Mutating a minibinder against a Paenibacillus amidase

The target was a nicotinamidase-related amidase from Paenibacillus.

Target sequence: MRNRALLVMNMQRDYIGVNARMPVEPSQTPGLLEHVNALVDDFAQEGSDILYVMNEFSSYDIIGNAFRRQAALAGSPGAALDARVRIASGLRFAKRQGDAFSNPALAGYLAASGISELVIAGVFAEGSVYRTAKEALRRGFLVTIPSPAVGSRDERRRARALAHLPRIGAAVADDLP

Starting binder sequence: MSYDMSFYDDLDDDSKARFDDIARRATAIFNAAGGLGADPADFNDFLAELDEIGLDPEFAMISVLIQANAER

This is the structural model for those sequences.
Amino acid sequence: MRNRALLVMNMQRDYIGVNARMPVEPSQTPGLLEHVNALVDDFAQEGSDILYVMNEFSSYDIIGNAFRRQAALAGSPGAALDARVRIASGLRFAKRQGDAFSNPALAGYLAASGISELVIAGVFAEGSVYRTAKEALRRGFLVTIPSPAVGSRDERRRARALAHLPRIGAAVADDLP
Amino acid sequence: MSYDMSFYDDLDDDSKARFDDIARRATAIFNAAGGLGADPADFNDFLAELDEIGLDPEFAMISVLIQANAER
Repeated sequence: MRNRALLVMNMQRDYIGVNARMPVEPSQTPGLLEHVNALVDDFAQEGSDILYVMNEFSSYDIIGNAFRRQAALAGSPGAALDARVRIASGLRFAKRQGDAFSNPALAGYLAASGISELVIAGVFAEGSVYRTAKEALRRGFLVTIPSPAVGSRDERRRARALAHLPRIGAAVADDLP
Repeated sequence: MSYDMSFYDDLDDDSKARFDDIARRATAIFNAAGGLGADPADFNDFLAELDEIGLDPEFAMISVLIQANAER
């Protein structure tokens, strides 16, 4: 019996959609969707928590939004989960920082549910995935990164992030855990 | 509002020195452009340099410039 949750990071129109403002590498998108959705199905079947984490940036973050090409602004169509993402729970946590724990409701939910292990999937491997994994490890979670279910803006950045994650204590799995 | 700069502590000494130089030069360009009037395209070389030292380039640059703006 595992006490684990799946974090589905930033699977939003502005990152994986057809007209994404800050797209993942397009060749990664089909595999990324397939493997994230398979994880969602697996966690739903075992009755484990599935948490959707989404960037919803403030329009007042002028500097940040300029460098993010206005991606994932709160209330914008680009901030919505991409329609191809499988939805198996209503647990959604918005964030305005790279680290998902910047939303304290996420930490509160995990603690109240007795969660001790996180499987972190989604995008970007070098951004929200990496930063969330680092903070989860600092907080004492076991962290698993399913390499087929993480994406990045290009393969070089993806590979580099995946190589670095074990060095900070995350388990990087070549299969879906 | 300042962004999380904890990534800096994870850099080795050579990468910290490179980051410090990038941050100094990017801040100078930002201030010369009048702060919020700066064009993101003028920072593309800095983004490439941040990527070379293994950072998330947009996050690291945003962190630098938010700090620079707060210090103006």

All structures and binding effects described here were predicted from computer models, not measured.

Round 1 made Phe43→Tyr + Asp56→Leu in the binder, and the modelled interface came out far less stable. Phe43, in helix 3, had packed against target Phe67, while Asp56, in the following loop, had lain against target Glu126. The variant could not be placed reliably on the target, so neither mutation could yet be blamed. The starting sequence remained the working design.

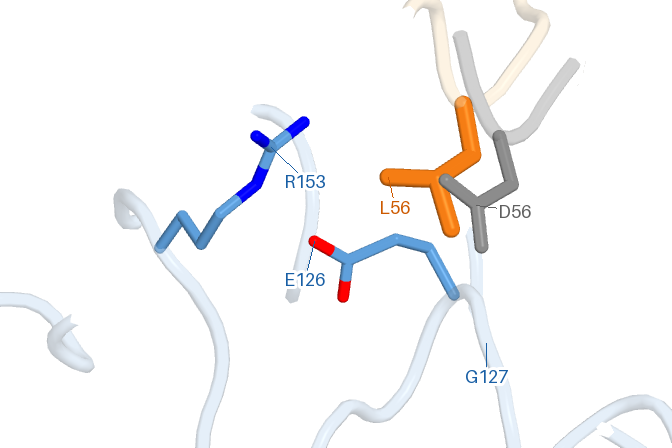
Asp56→Leu near target Glu126, Gly127 and Arg153, with the old side chain in gray, the new one in orange and target residues in blue. These views use one predicted model apiece and draw its polar contacts as dashes; only those that persist from model to model count as bonds in the text.

In round 2, the predicted affinity with Asp10→Gln + Leu36→Tyr trailed far behind that of the working design. Asp10, in helix 1, had formed a salt bridge with target Lys134, and the loop residue Leu36 had rested on target Ile63. Glutamine lacks the charge and tyrosine is larger and more polar than leucine, so either could have hurt. No dependable binding mode emerged, and both were dropped.

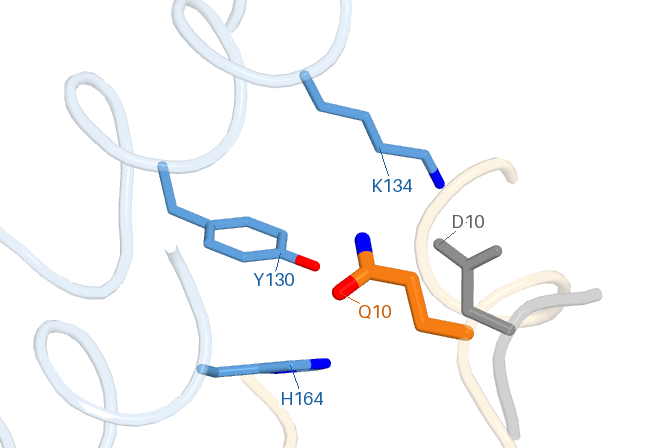
Asp10→Gln near target Tyr130, Lys134 and His164, with the variant overlaid on the earlier design's pose.

Round 3 introduced Glu58→Asp, after which the binder was expected to hold the target much more loosely. Glu58, in helix 4, had paired with target Arg153 and packed against target Met22. Aspartate kept the salt bridge but lost the packing. It has the same charge and is one methylene shorter, which suggested that reach mattered here too. Glu58 stayed.

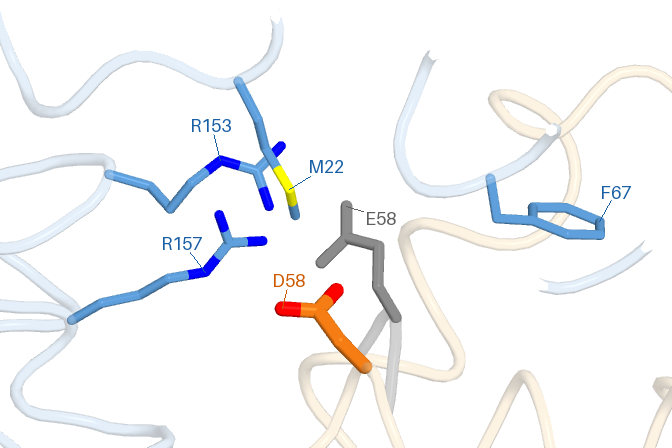
Glu58→Asp among target Met22, Phe67, Arg153 and Arg157.

Round 4 tested Phe43→Tyr alone, and the variant showed essentially unchanged predicted binding. Tyrosine packed on target Phe67 as phenylalanine had, although binder Leu36 lost contact with target Ile63. Since the added hydroxyl was tolerated, the loss in round 1 probably arose from Asp56→Leu or from the combination. The working design kept Phe43.

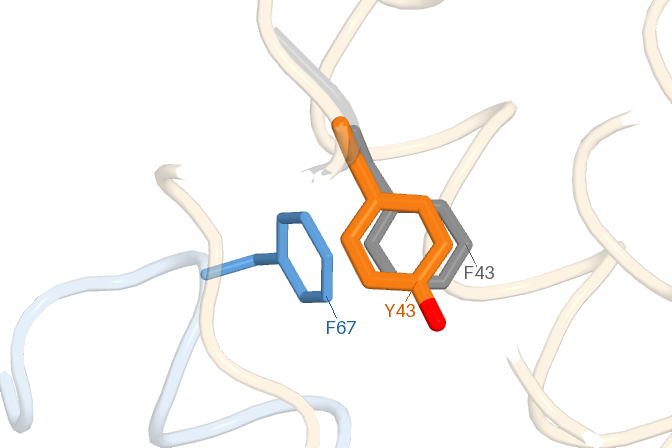
Phe43→Tyr beside target Phe67.

Round 5 modelled Leu36→Gly + Ala38→Phe + Asp51→Asn, which appeared to enhance binding. Ala38, in the loop before helix 3, had made no lasting contact, whereas phenylalanine spread across target Ile63, Ala66 and Phe67, a hydrophobic patch well suited to an aromatic ring. Gly36 gave up the packing on Ile63, as did binder Leu65. In helix 3, Asn51 lost the aspartate's salt bridges to target Arg156, Arg157 and Arg160 but hydrogen-bonded to Arg160 and kept a backbone bond to it. The new ring was a plausible source of the gain, though it was not tested alone. This variant became the working design.

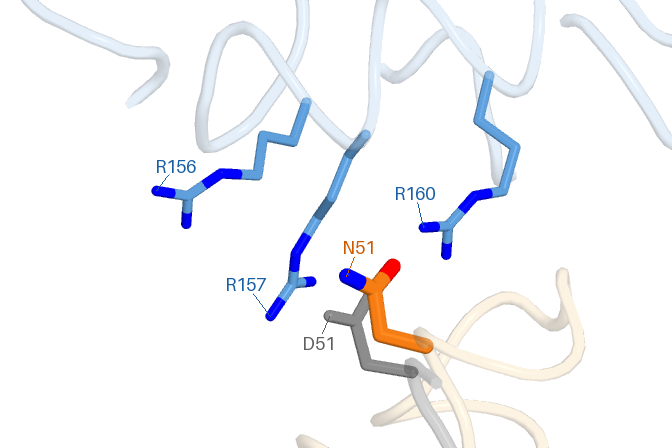
Asp51→Asn facing target Arg156, Arg157 and Arg160.

With Met1→Ile + Met61→Ala in round 6, computed binding came out much weaker, and the pair was discarded. Binder Met1 had only grazed target Asp61, but binder Met61, in helix 4, had packed on target Phe67. Removing most of that flexible, nonpolar side chain seemed the likelier cause, although the variant gave no trustworthy pose to confirm it.

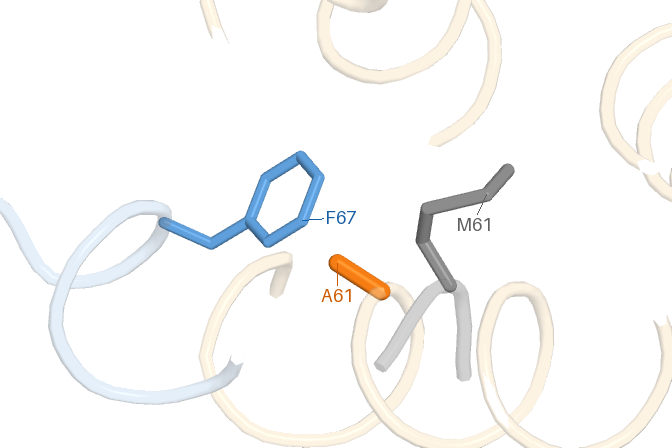
Met61→Ala next to target Phe67.

After Gly36→Leu in round 7, the predicted interface was more stable. Where glycine had made no steady contact, the restored leucine packed on target Ile62 and Ile63. Elsewhere, binder Leu65 regained Ile63, Glu58 packed on target Phe67, and Leu55 gained a backbone hydrogen bond to target Arg160. A branched nonpolar side chain appeared to suit these isoleucines, implying that round 5 had gained despite the glycine. Leu36 joined Phe38 and Asn51 in the working design.

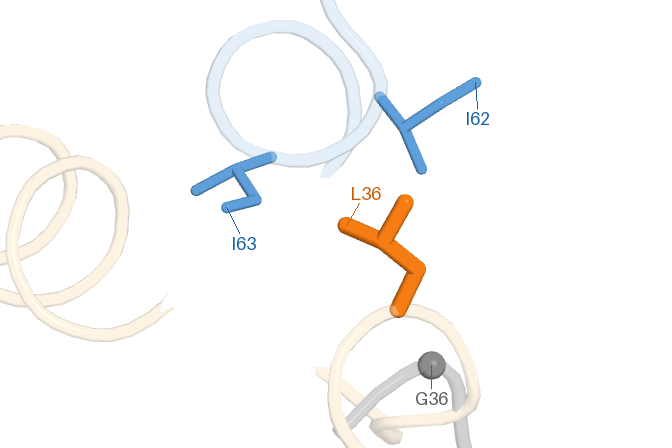
Gly36→Leu against target Ile62 and Ile63.

In round 8, Asp56→Glu + Glu58→Leu gave a computed affinity far below the working design's. Asp56 had formed a salt bridge with target Arg131 while lying close to the like charge of target Glu126, a setting where a longer acid might fit poorly. Glu58 had paired with target Arg153 and Arg157 and packed on Met22 and Phe67, and leucine could replace only the packing. The variant's placement was uncertain, and neither mutation was kept.

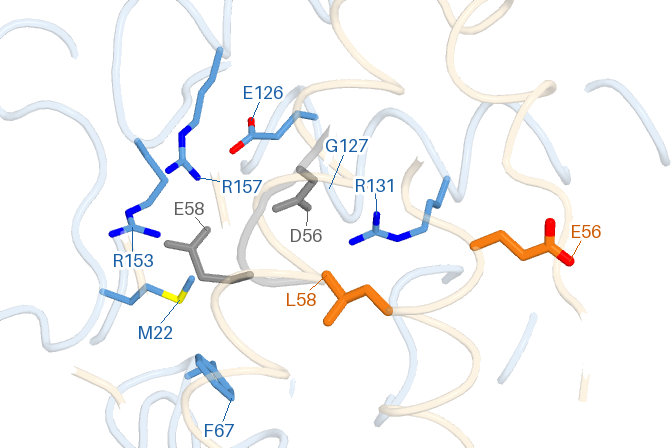
Asp56→Glu + Glu58→Leu overlaid on the earlier design's pose, near target Met22, Phe67, Glu126, Arg131, Arg153 and Arg157.

Once Asp4→Glu + Glu58→Ser were made in round 9, the binder was predicted to bind far more loosely. Neither acid at loop position 4 held a stable contact in these models. Ser58, short and uncharged, lost the salt bridges to target Arg153 and Arg157 and merely brushed Met22 and Phe67, making it the stronger suspect. The working design was unchanged.

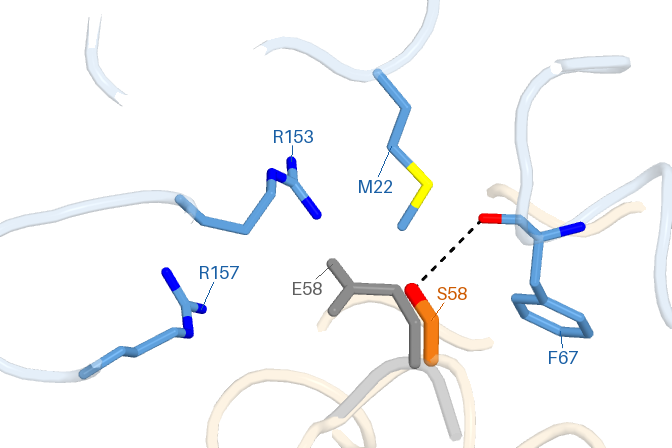
Glu58→Ser among target Met22, Phe67, Arg153 and Arg157.

The round 10 variant, Gly54→Glu + Phe59→Tyr + Ile62→Leu, showed much poorer modelled binding. Loop residue Gly54 had grazed target Arg160, and glutamate instead grazed Arg131. In helix 4, Phe59 had packed on target Arg131, but tyrosine lay on Gln97. Binder Leu62 kept the isoleucine's contacts with target Gly64 and Phe67 and added Ile63. Meanwhile, binder Pro57 left target Arg157 and Glu58 left Phe67. The start of helix 4 may have shifted, but no single mutation could be held responsible, and none was retained.

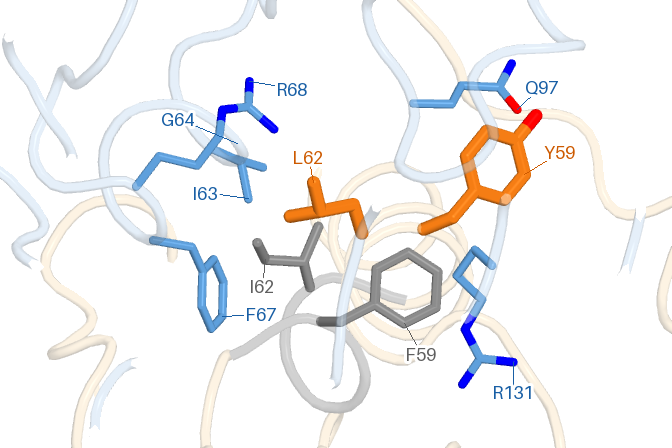
Phe59→Tyr + Ile62→Leu near target Ile63, Gly64, Phe67, Gln97 and Arg131.

Round 11 modelled Gly54→Val, which appeared to impair binding severely and was set aside. The glycine's faint contact with target Arg160 did not explain so large an effect, and the variant had no reliable pose. Valine restricts the backbone much more than glycine does, so the loop may have been unable to sit as before in this sequence.

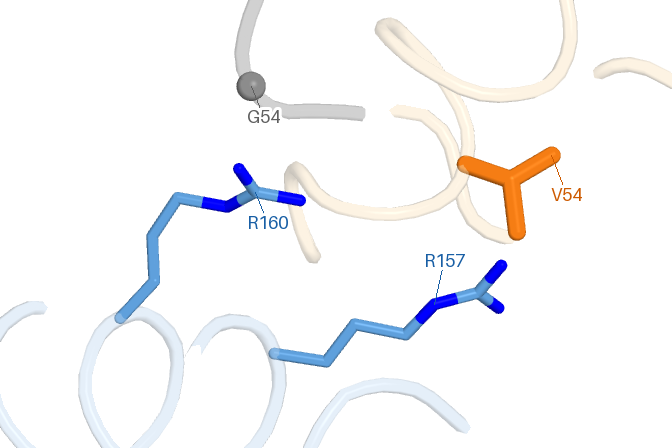
Gly54→Val near target Arg157 and Arg160, overlaid on the earlier design's pose.

With Leu47→Asp + Phe59→Tyr + Leu65→Phe in round 12, predicted binding was far weaker than for the working design, which was kept. Leu47, in helix 3, had lightly touched target Phe67, Phe59 had packed on target Arg131, and Leu65, in helix 4, had covered target Ile63 and Phe67. A charge beside the hydrophobic patch or a bulkier residue on it could each be costly, but without a credible pose the effects could not be separated.

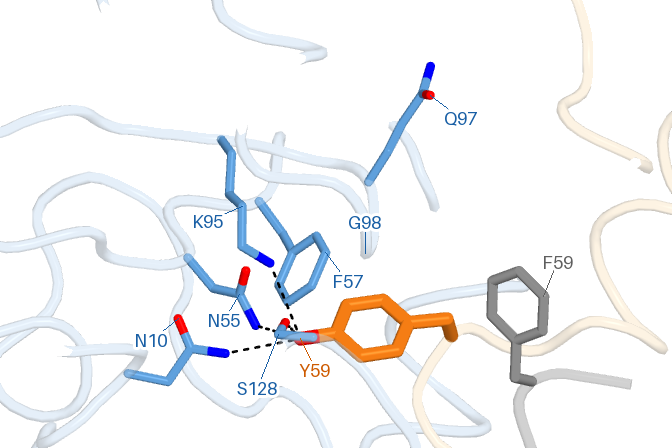
Phe59→Tyr with target residues including Phe57, Lys95, Gln97 and Ser128.

After Gly54→Val + Phe59→Asp in round 13, the interface was predicted to be more stable. Asp59 replaced the ring's packing on target Arg131 with a salt bridge, and Val54 made a backbone hydrogen bond to target Arg160. Binder Asp4 also engaged Arg131 through a salt bridge, packing and a backbone hydrogen bond, while Asp56 lost its bridge to that arginine and Glu58 lost its packing on target Phe67. Because valine alone had fared so badly in the same background, the gain evidently depended on Asp59, either by itself or with Val54. Both entered the working design.

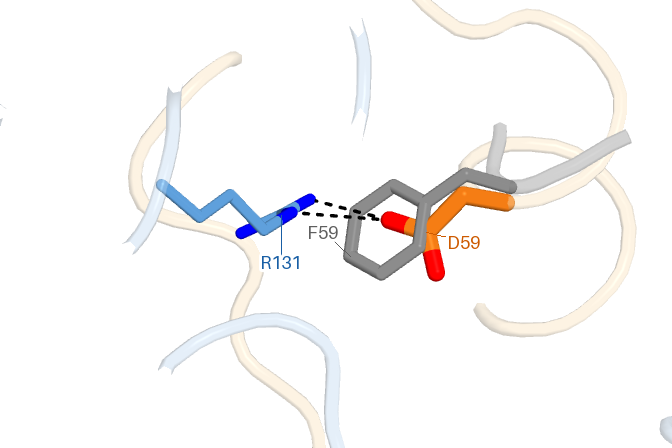
Phe59→Asp beside target Arg131.

In round 14, the affinity expected from Asn51→Leu + Ile62→Arg fell far short of the working design's. Leucine could not reproduce the side-chain hydrogen bond from Asn51 to target Arg160. Binder Ile62 had packed on target Gly64 and Phe67, and arginine put a positive charge into that nonpolar contact, on a face already rich in arginines. Either could explain why no convincing pose was found, and both were dropped.

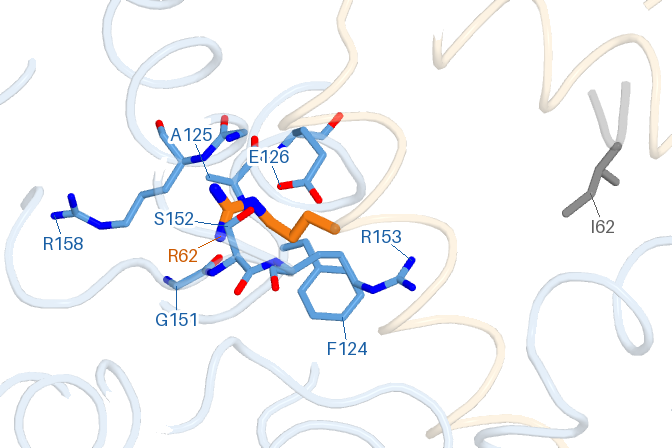
Ile62→Arg overlaid on the earlier design's pose, near target Phe124, Glu126, Arg153 and Arg157.

With Ser2→Asp in place for round 15, the binder was predicted to bind much as before. Both side chains only skimmed target Gln97, so the added charge at the binder's N-terminus apparently had little to act on. Ser2 was retained.

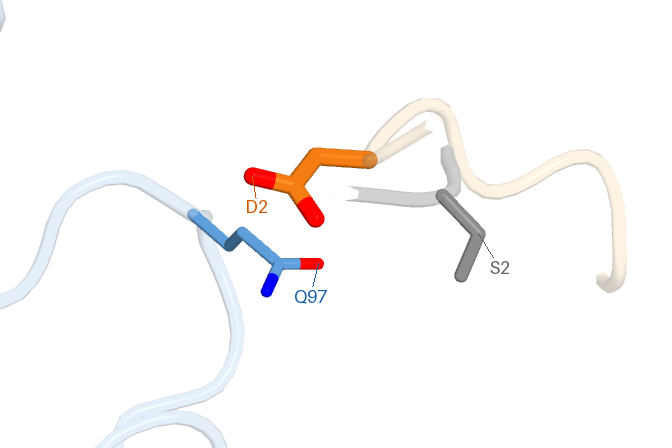
Ser2→Asp near target Gln97.

Round 16 tested Glu58→Leu alone, and the variant showed far poorer predicted binding. Glu58 had formed salt bridges with target Arg153 and Arg157, which leucine cannot make, and the variant lacked a well-defined pose. Together with the aspartate and serine results, this suggested that the position needed both negative charge and length. Glu58 again stayed.

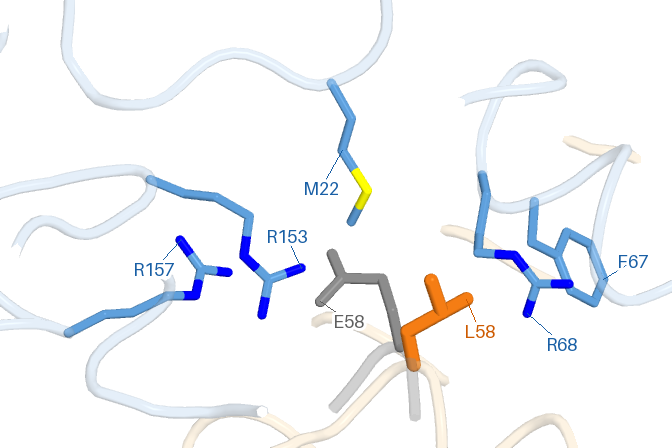
Glu58→Leu with target Met22, Phe67, Arg68, Arg153 and Arg157.

Round 17 modelled Glu52→Gln + Asp56→Tyr, which appeared to weaken binding greatly and was not kept. Glu52, in helix 3, had made no persistent contact, while Asp56 had lain against target Glu126. The variant's position was unresolved, but a large ring may not fit there. Leucine, glutamate and tyrosine at position 56 had all accompanied heavy predicted losses, though always alongside another mutation.

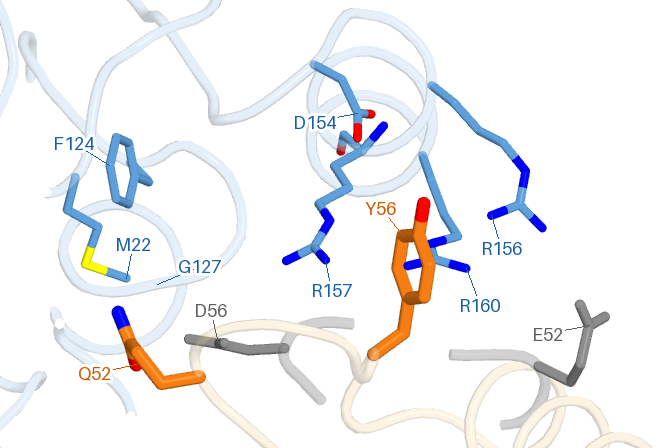
Glu52→Gln + Asp56→Tyr overlaid on the earlier design's pose, near target Phe124, Gly127, Arg156, Arg157 and Arg160.

With Ala17→Glu + Asn51→Asp in round 18, computed binding came out about equal to the working design's. Position 17, in helix 2, made no steady contact with either side chain. Asp51 kept the backbone bond to target Arg160 and exchanged the asparagine's side-chain hydrogen bond for salt bridges with Arg156 and Arg160. The extra charge pairing brought no clear benefit, perhaps because exposed salt bridges compete with water. The working design stood.

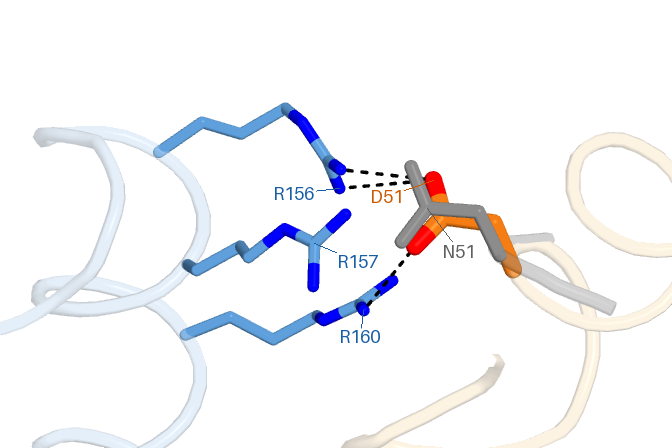
Ala17→Glu + Asn51→Asp, showing position 51 with target Arg156, Arg157 and Arg160.

The best design overall came from round 13 and differed from the start by Ala38→Phe + Asp51→Asn + Gly54→Val + Phe59→Asp. It was predicted to bind far better than the starting binder, with a confidently modelled interface.

Final binder sequence: MSYDMSFYDDLDDDSKARFDDIARRATAIFNAAGGLGFDPADFNDFLAELNEIVLDPEDAMISVLIQANAER

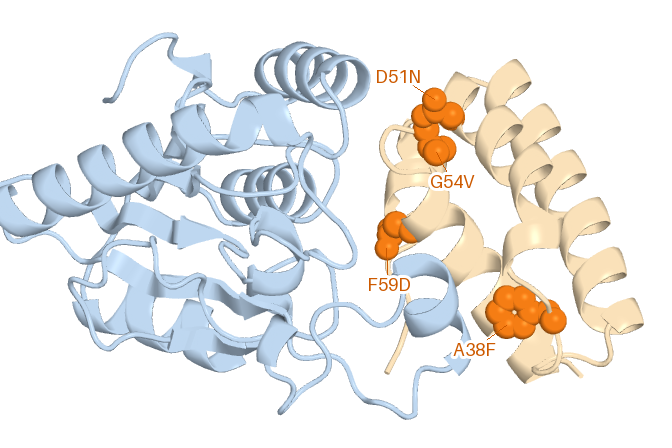
The whole final complex, with the target in pale blue, the binder in pale orange and the side chains that differ from the start as orange spheres.

For this target, the predictions favor broad nonpolar cover of its Ile62, Ile63, Ala66 and Phe67. The binder supplied this with leucine at 36 and phenylalanine at 38, supported by Phe30, Pro40, Phe43, Leu47, Met61, Ile62, Leu65 and Ile66, and tyrosine served about equally at 43. Against the target's basic residues, they favor well-placed acids: binder Glu58 for Arg153 and Arg157, Asp59 and Asp4 for Arg131, and Asp10 for Lys134. Target Arg160 accepted asparagine or aspartate at binder position 51, along with backbone hydrogen bonds from Val54 and Leu55.

The predictions argue most clearly against shortening or neutralizing binder Glu58, and against introducing Val54 without Asp59. More tentatively, since these mutations came in combinations, they favor keeping binder Asp56 and avoiding charged or truncated side chains where the binder meets the hydrophobic patch.